Nanobody variants against ribonuclease VapC

Our target is ribonuclease VapC from Alphaproteobacteria.

Target sequence: MFVDASALTSILAAEGDAPELLARLQKARVRITSPLAVWETVLAISRILDLEVRHAHEAVEEFLALAEIQVTAVPPEARDHAIDAYDRYGKSRHPASLNFGDCFAYACARIAGVPLLYKGDDFPQTDIETA

Starting nanobody, numbered sequentially along the chain: EVQLVESGGGLVQPGGSLTLSCAASGFTFAVSLMAWYRQAPGKKRELVAGITSSGSAYYMDSVKGRFTISRDNAKNSVYLQMNSLRAEDTAVYYCATLGRAGDRLILVWGQGTLVTVSS

Predicted structure:
């Protein structure tokens, strides 16, 4: 599965759906994410939990290691998939309202051929396979 | 069974000190993220302090310099030393872990311990 920043943030911030997301996460044999998803998660955790960015980064990296989530490269072809995702599902263009990070999570999951783990109502309005 | 048991709460005057303890069992403590949260009446639960498995500590801004989190992996315990206590520190304090029990990832809270700071 590809783990989106929205799922990582929910788990690390201990939001109400964190137990369900964690249960779904641990069922997968292979867990991947991207440097972009990590970047988004660190900034979100720093804001939500009122932490220095350095310390939010340490907490995120420790969870990635604990959960055996591999950070994989964003390949060059992801740009084409992300632009297409924005054209079809983007903010101000479609009810899914995908932002920059969402479009790259979509692209990376499509290229890897794996379902996406996420939180919220945006991705369900797309053709992405849910993890 | 995964358990977190807090102790050390009580009534203290402003400027006073308390040490909270959290005894952990049923999971691999040494590799787990540990934290203290608090919830004041009518407010949302907030992170107070966290500590990584390697012992790196981090704090919310309002408690920096007054509170110290520590862990003892030999005793499976986490501590919160609270100094220079203020009325706004009055809350129920919860120990929490994001960790591993065997192959299972866990997110677990303790039952909480009440800290009251009052003249």
């Amino acid at each position: 599965m590809f783990v989106d920043a929205s799922a990582l943030t929910s788990i690390l911030a201990a939001e109400g759906d964190a137990p369900e997301l964690l249960a779904r996460l641990q069922k997968a044999r292979v867990r991947i994410t991207s440097p972009l998803a990590v970047w988004e998660t660190v900034l979100a955790i720093s804001r939500i939990l009122d932490l220095e960015v350095r310390h939010a980064h340490e907490a995120v990296e420790e969870f990635l290691a604990l959960a055996e989530i591999q950070v994989t490269a964003v390949p060059p072809e992801a740009r084409d998939h992300a632009i297409d995702a924005y054209d079809r599902y983007g903010k101000s263009r479609h009810p899914a309202s995908l932002n920059f990070g969402d479009c790259f999570a979509y692209a990376c999951a499509r290229i890897a051929g794996v379902p996406l783990l996420y939180k919220g109502d945006d991705f369900p309005q797309t053709d992405i396979e849910t993890a | 069974e995964v358990q977190l048991v807090e102790s050390g709460g009580g009534l203290v005057q402003p400027g006073g000190s308390l040490t909270l303890s959290c005894a952990a069992s049923g999971f691999t403590f040494a590799v787990s993220l540990m934290a203290w949260y608090r919830q004041a009446p009518g407010k949302k639960r907030e992170l107070v302090a966290g500590i990584t498995s390697s012992g790196s500590a981090y704090y919310m801004d309002s408690v920096k310099g007054r509170f110290t989190i520590s862990r003892d992996n030999a005793k499976n315990s986490v501590y919160l030393q609270m100094n220079s206590l203020r009325a706004e520190d009055t809350a129920v304090y919860y120990c929490a872990t994001l960790g591993r029990a065997g192959d299972r990832l866990i997110l677990v809270w303790g039952q909480g311990t009440l800290v009251t700071v009052s003249s």

All the structures and binding effects here are predicted by computer, and none has been measured.

Our first candidate carries R104E, in the binder's CDR3, where Arg104 only grazes the target's Gln26. Predicted affinity rises, and this becomes the current lead. Glu104 makes the same faint contact, so the contacts leave the gain unexplained.

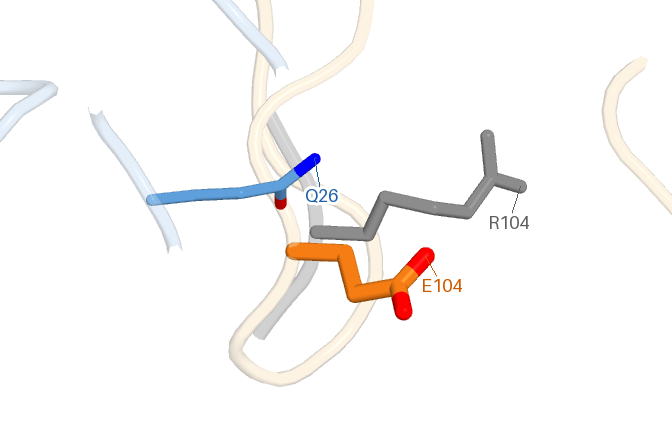
R104E beside target Gln26, with the old side chain in gray, the new one in orange and the target in blue. Throughout, dashed lines are the polar contacts of just the one model drawn; some don't hold up in repeat predictions, and the text doesn't count them.

Next we take L105D with I106Y. The binder's Leu105 rests against target Leu22, Leu66 and Ala67 and makes a backbone hydrogen bond to Gln26, while its neighbor Ile106 brushes target Leu22. Predicted affinity falls sharply. No reliable binding pose emerges. Burying a charge among nonpolar side chains is a likely cost, though the tyrosine may contribute.

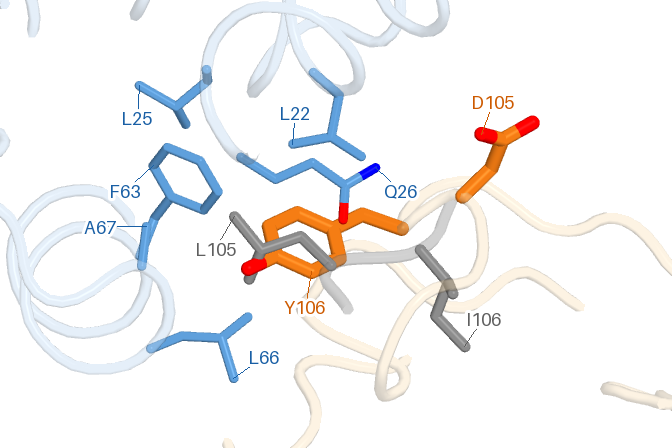
L105D and I106Y laid onto the lead's pose, near target Leu22, Gln26, Leu66 and Ala67.

Now consider S56T, L98Y and R100Y. Ser56 lightly touches target Glu58, Leu98 sits against target Ile11 and Phe63, and Arg100 hydrogen-bonds to the backbone of target Leu66, near the target's similarly charged Arg31. Predicted affinity is far lower, and the binder cannot be placed with confidence. Tyrosine may crowd the nonpolar site at 98, but we cannot separate the mutations.

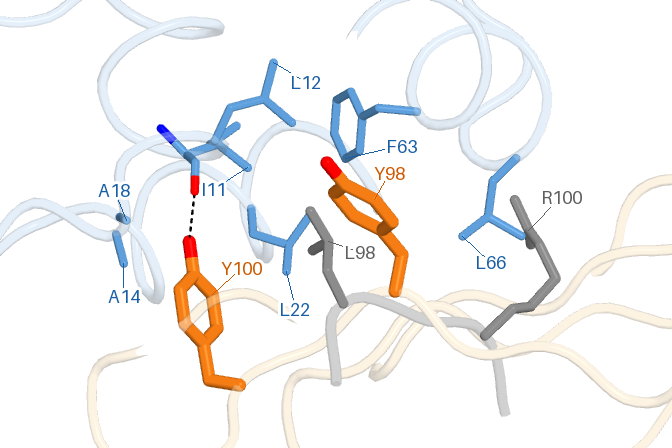
L98Y and R100Y with target Ile11, Leu22, Phe63 and Leu66.

L33N changes a CDR1 leucine that lies against target Glu62. Predicted affinity is about the same, so we keep the lead. Asn33 only skims target Glu62 and Phe63. The binder's Ser53 loses its backbone hydrogen bond to target Glu62, while its Asp61 gains one to target Asp50, and these changes may offset each other.

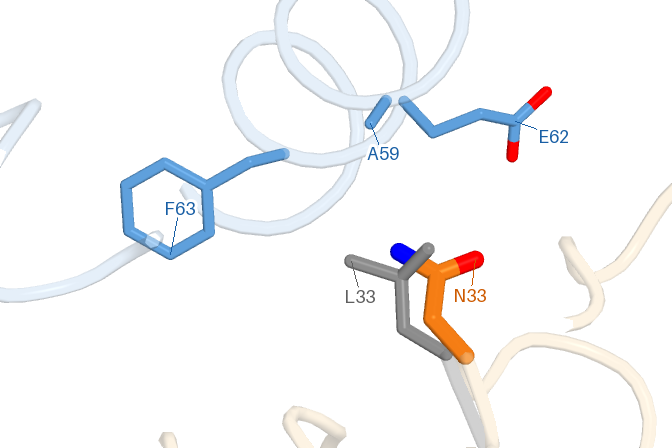
L33N beside target Ala59, Glu62 and Phe63.

Staying in CDR1, we pair V31F with L33H. Val31 grazes target Glu62 and Leu66, and Leu33 leans on that same glutamate. Predicted affinity falls. Phe31 just reaches target Leu66, and His33 meets target Ala59 and hydrogen-bonds to Glu62. The binder's Leu47 and Leu107 also gain packing, on target Leu51 and Ala18 respectively. These added contacts do not account for the loss.

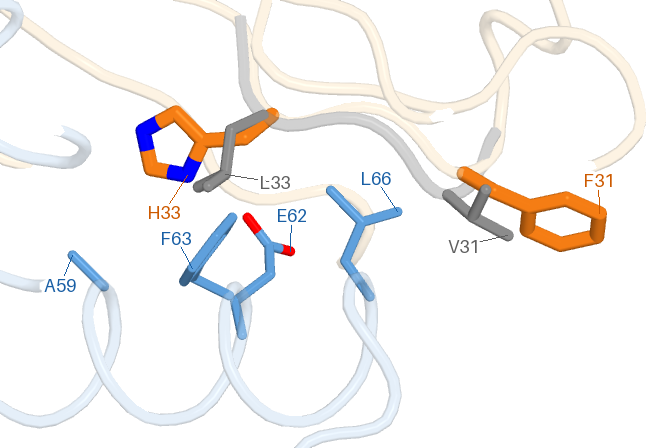
V31F and L33H with target Ala59, Glu62, Phe63 and Leu66.

G99K adds a long, charged side chain in CDR3, where Gly99 has only a glancing contact with target Leu66. This candidate has much lower predicted affinity and no dependable pose. Perhaps there is no room for lysine, or the loop needs a backbone shape that glycine adopts more easily.

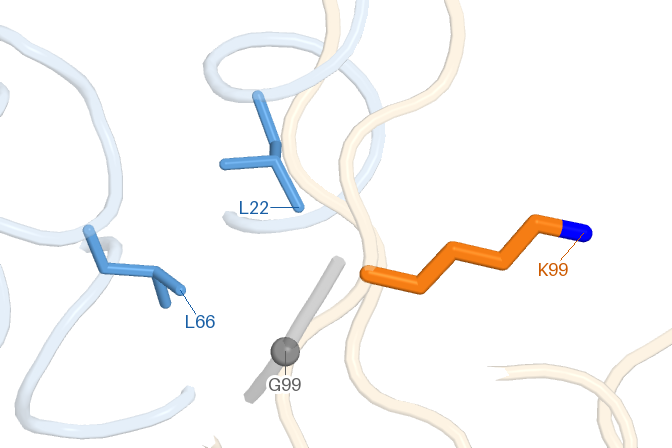
G99K laid onto the lead's pose, near target Leu22 and Leu66.

What about L105Y alone? It replaces the leucine that sits among target Leu22, Leu66 and Ala67, with its backbone bond to Gln26. Predicted affinity falls steeply, and the binding pose becomes uncertain. Here we can assign the loss to one position, and a reasonable inference is that the patch fits leucine much better than a large ring with a polar tip.

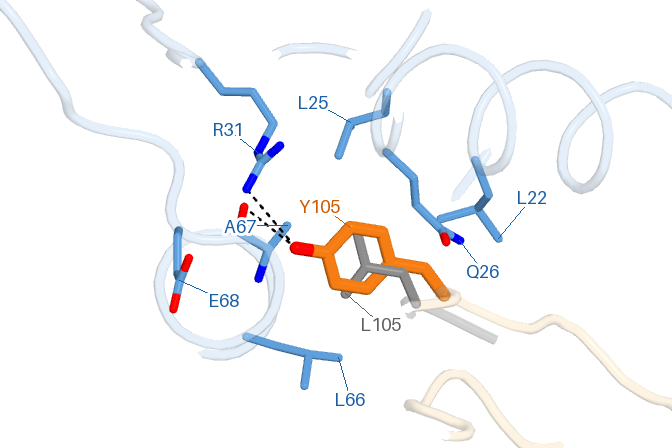
L105Y among target Leu22, Leu25, Gln26, Leu66 and Ala67.

Our next candidate combines Y58F, L105I and I106T. In CDR2, Tyr58 lies against target Leu51 and His55. Leu105 occupies the patch we just saw, and Ile106 brushes target Leu22. The result is far lower predicted affinity. Phe58 meets target Leu49 and Leu51, and Thr106 stays peripheral. Ile105 keeps the backbone bond but loses target Leu22. Elsewhere, binder Arg100 gains a salt bridge to target Glu68, while binder Leu33 loses its packing on target Glu62. Leucine's exact shape may matter at 105, although it is not tested alone here.

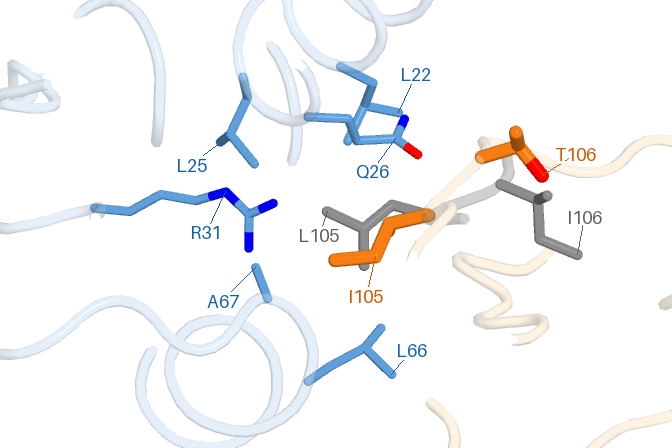
L105I and I106T near target Leu22, Gln26, Leu66 and Ala67.

With L33Y and L98V, we enlarge the residue on target Glu62 and shorten the one on target Ile11 and Phe63. Predicted affinity falls a long way, with no trustworthy pose to inspect. Crowding at 33, a gap at 98, or both could be responsible.

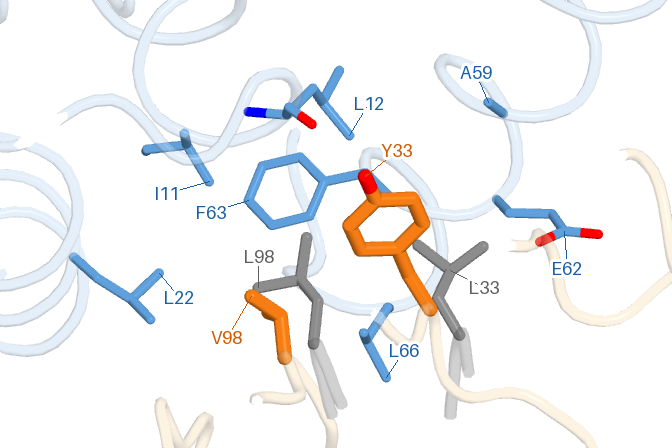
L33Y and L98V with target Ile11, Ala59, Glu62 and Phe63.

Now take A30S with Y58F. Ala30, in CDR1, has no lasting contact with the target, and Tyr58 rests on target Leu51 and His55. Predicted affinity is higher, so both mutations join R104E in the current lead. Ser30 makes no steady contact either. Phe58 keeps both partners and adds target Ala59, and binder Leu47 gains packing on target Leu51. Removing the hydroxyl plausibly suits this largely nonpolar surface, although the serine could share the credit.

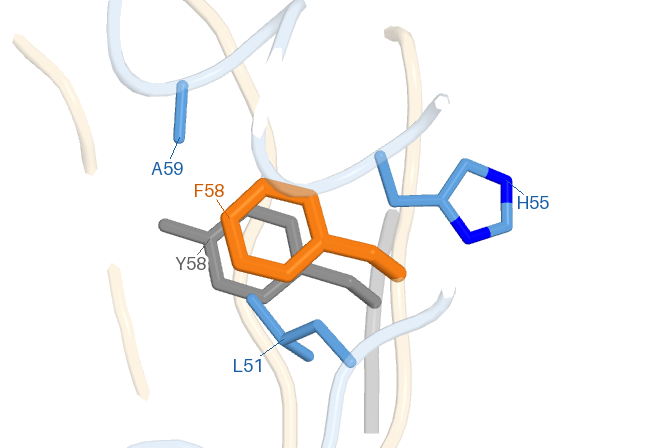
Y58F against target Leu51, His55 and Ala59.

L107M alters a CDR3 leucine that sits on target Ala14. Predicted affinity holds roughly steady, and the mutation is not kept. Met107 lies against target Ile11 and Ala18 instead, apparently an even exchange of nonpolar contacts.

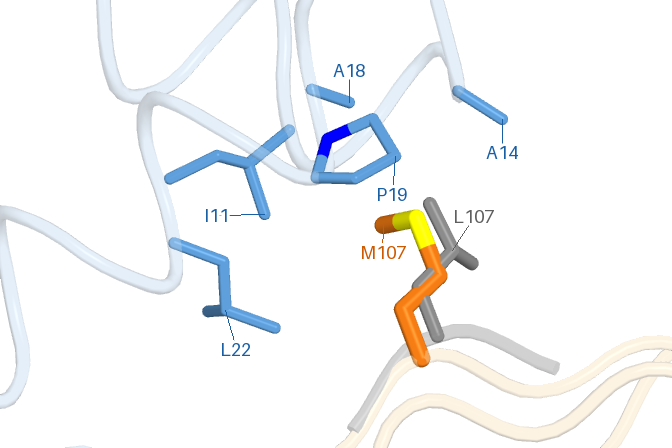
L107M near target Ile11, Ala14, Ala18 and Pro19.

Then come L33H, A57Y and E104S. Leu33 contacts target Glu62, while Ala57 and Glu104 only graze target His55 and Gln26, respectively. We find predicted affinity much lower. His33 still meets the glutamate, Tyr57 has no steady partner, and Ser104 remains marginal. Binder Leu107 gains target Ala18, but binder Ser53 loses its backbone bond to target Glu62. That bond also disappears with L33N at no clear cost, so it is an incomplete explanation.

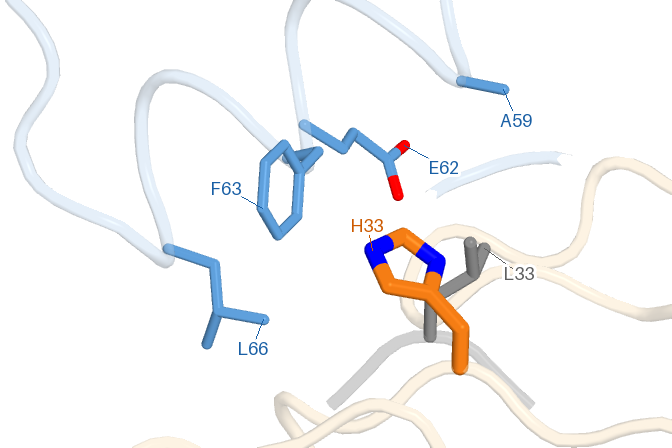
L33H beside target Ala59, Glu62, Phe63 and Leu66.

Y59F removes a hydroxyl from a CDR2 tyrosine that skims target Asp50 and Leu51. Predicted affinity is essentially unchanged, and the lead stands. Phe59 makes the same light contacts. Binder Ser56 loses a hydrogen bond to target Glu58, which suggests that this bond contributes little.

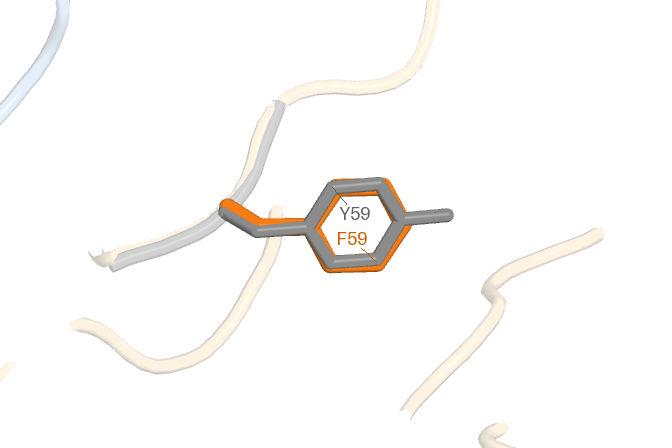
Y59F, with no target residue near enough to draw.

Consider S53D together with L98I. Ser53, in CDR2, holds target Glu62 through backbone and side-chain hydrogen bonds, and Leu98 in the current lead nestles against target Ile11, Leu22 and Phe63. Predicted affinity falls heavily. Asp53 keeps the backbone bond but presses a negative charge against the glutamate. Ile98 touches target Phe63 and Leu66, giving up Ile11 and Leu22, and binder Leu107 loses target Ala14. Repulsion and poorer packing are both plausible causes.

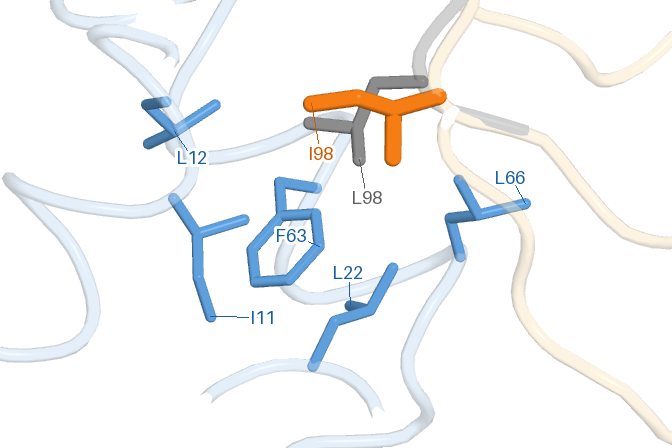
L98I among target Ile11, Leu22, Phe63 and Leu66.

Another candidate brings V31S, T52I and F58M. Val31 brushes target Glu62 and Leu66, Thr52 in CDR2 lies against that glutamate, and Phe58 covers target Leu51, His55 and Ala59. Predicted affinity rises, and all three pass into the current lead. Each new residue keeps its predecessor's partners, while binder Leu33 gains target Ala59. Isoleucine and flexible methionine may fit more snugly along this helix, but no mutation can be credited individually.

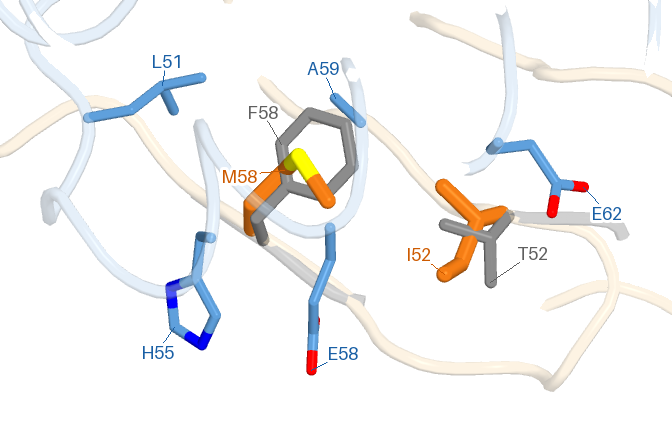
F58M and T52I with target Leu51, His55, Ala59 and Glu62.

D103T replaces a CDR3 aspartate that just reaches target Gln26. Predicted affinity hardly moves, so the aspartate stays. Thr103 touches that glutamine just as lightly, as we might expect at the rim of an interface.

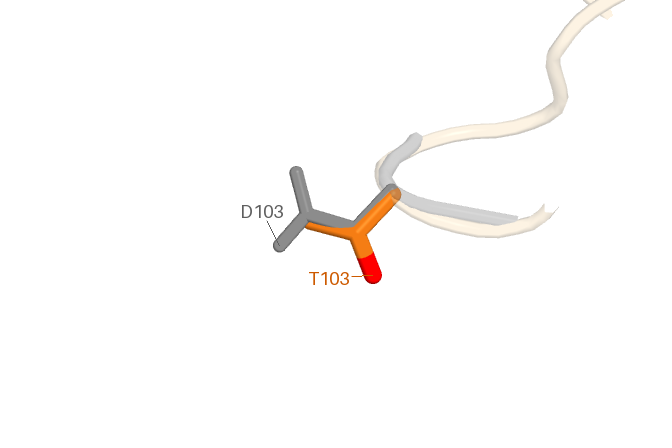
D103T, with no target residue within drawing distance.

We turn to S31T, D103S and L105N. Ser31 grazes target Glu62 and Leu66, and Asp103 grazes target Gln26. Leu105 sits against target Leu22, Gln26, Leu66 and Ala67, with its backbone bond in place. Predicted affinity is far lower, and no convincing pose is found. Polar asparagine at 105 is the likeliest cause, given the other replacements there, though it is not isolated.

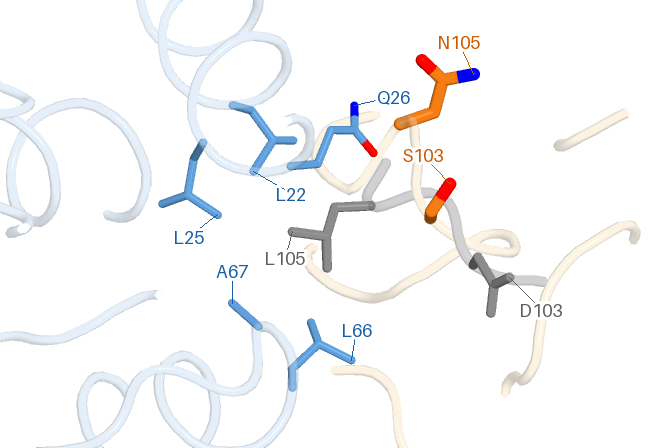
L105N and D103S laid onto the lead's pose, near target Leu22, Gln26, Leu66 and Ala67.

The best design in the series therefore differs from the start by A30S, V31S, T52I, Y58M and R104E. Its predicted affinity is far higher than the starting nanobody's, and its interface is modelled with confidence.

Final sequence: EVQLVESGGGLVQPGGSLTLSCAASGFTFSSSLMAWYRQAPGKKRELVAGIISSGSAMYMDSVKGRFTISRDNAKNSVYLQMNSLRAEDTAVYYCATLGRAGDELILVWGQGTLVTVSS

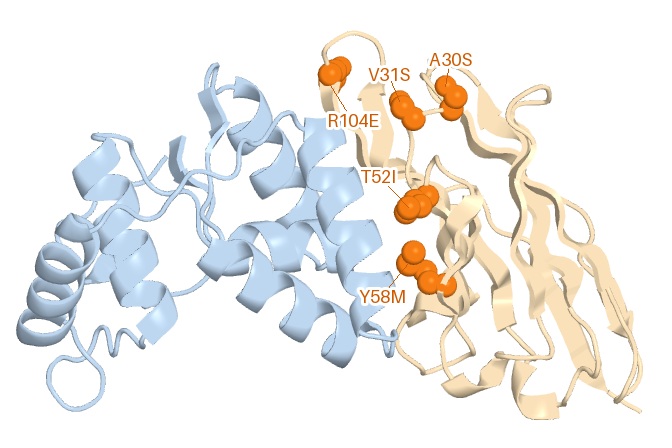
The whole final complex, with the target pale blue, the binder pale orange and the side chains that differ from the start as orange spheres.

So what does this target want? In CDR3, the predictions favor leucine at 98, against target Ile11, Leu22 and Phe63, and leucine at 105, against target Leu22, Gln26, Leu66 and Ala67. Every candidate replacing either has far lower predicted affinity, although only 105 is tested alone. They also favor glycine over lysine at 99 and glutamate over arginine at 104.

In CDR2, the predictions favor nonpolar side chains along the target's helix: isoleucine at 52 by target Glu62, and methionine at 58 over target Leu51, His55 and Ala59. These come together with serines at 30 and 31 in CDR1. The binder also retains Ser53 as a small, neutral hydrogen-bond partner for target Glu62, and its framework contributes Leu47 on target Leu49 and Leu51, Trp109 on target Ala14, and Lys64 paired with target Glu52.

Binder positions 59, 103 and 107 tolerate the modest changes tried, and 33 accepts asparagine. The predictions argue against reshaping the two central leucines or adding bulk at 99 and, on the evidence of combined mutations, against a ring at 33 or a negative charge facing the target's Glu62.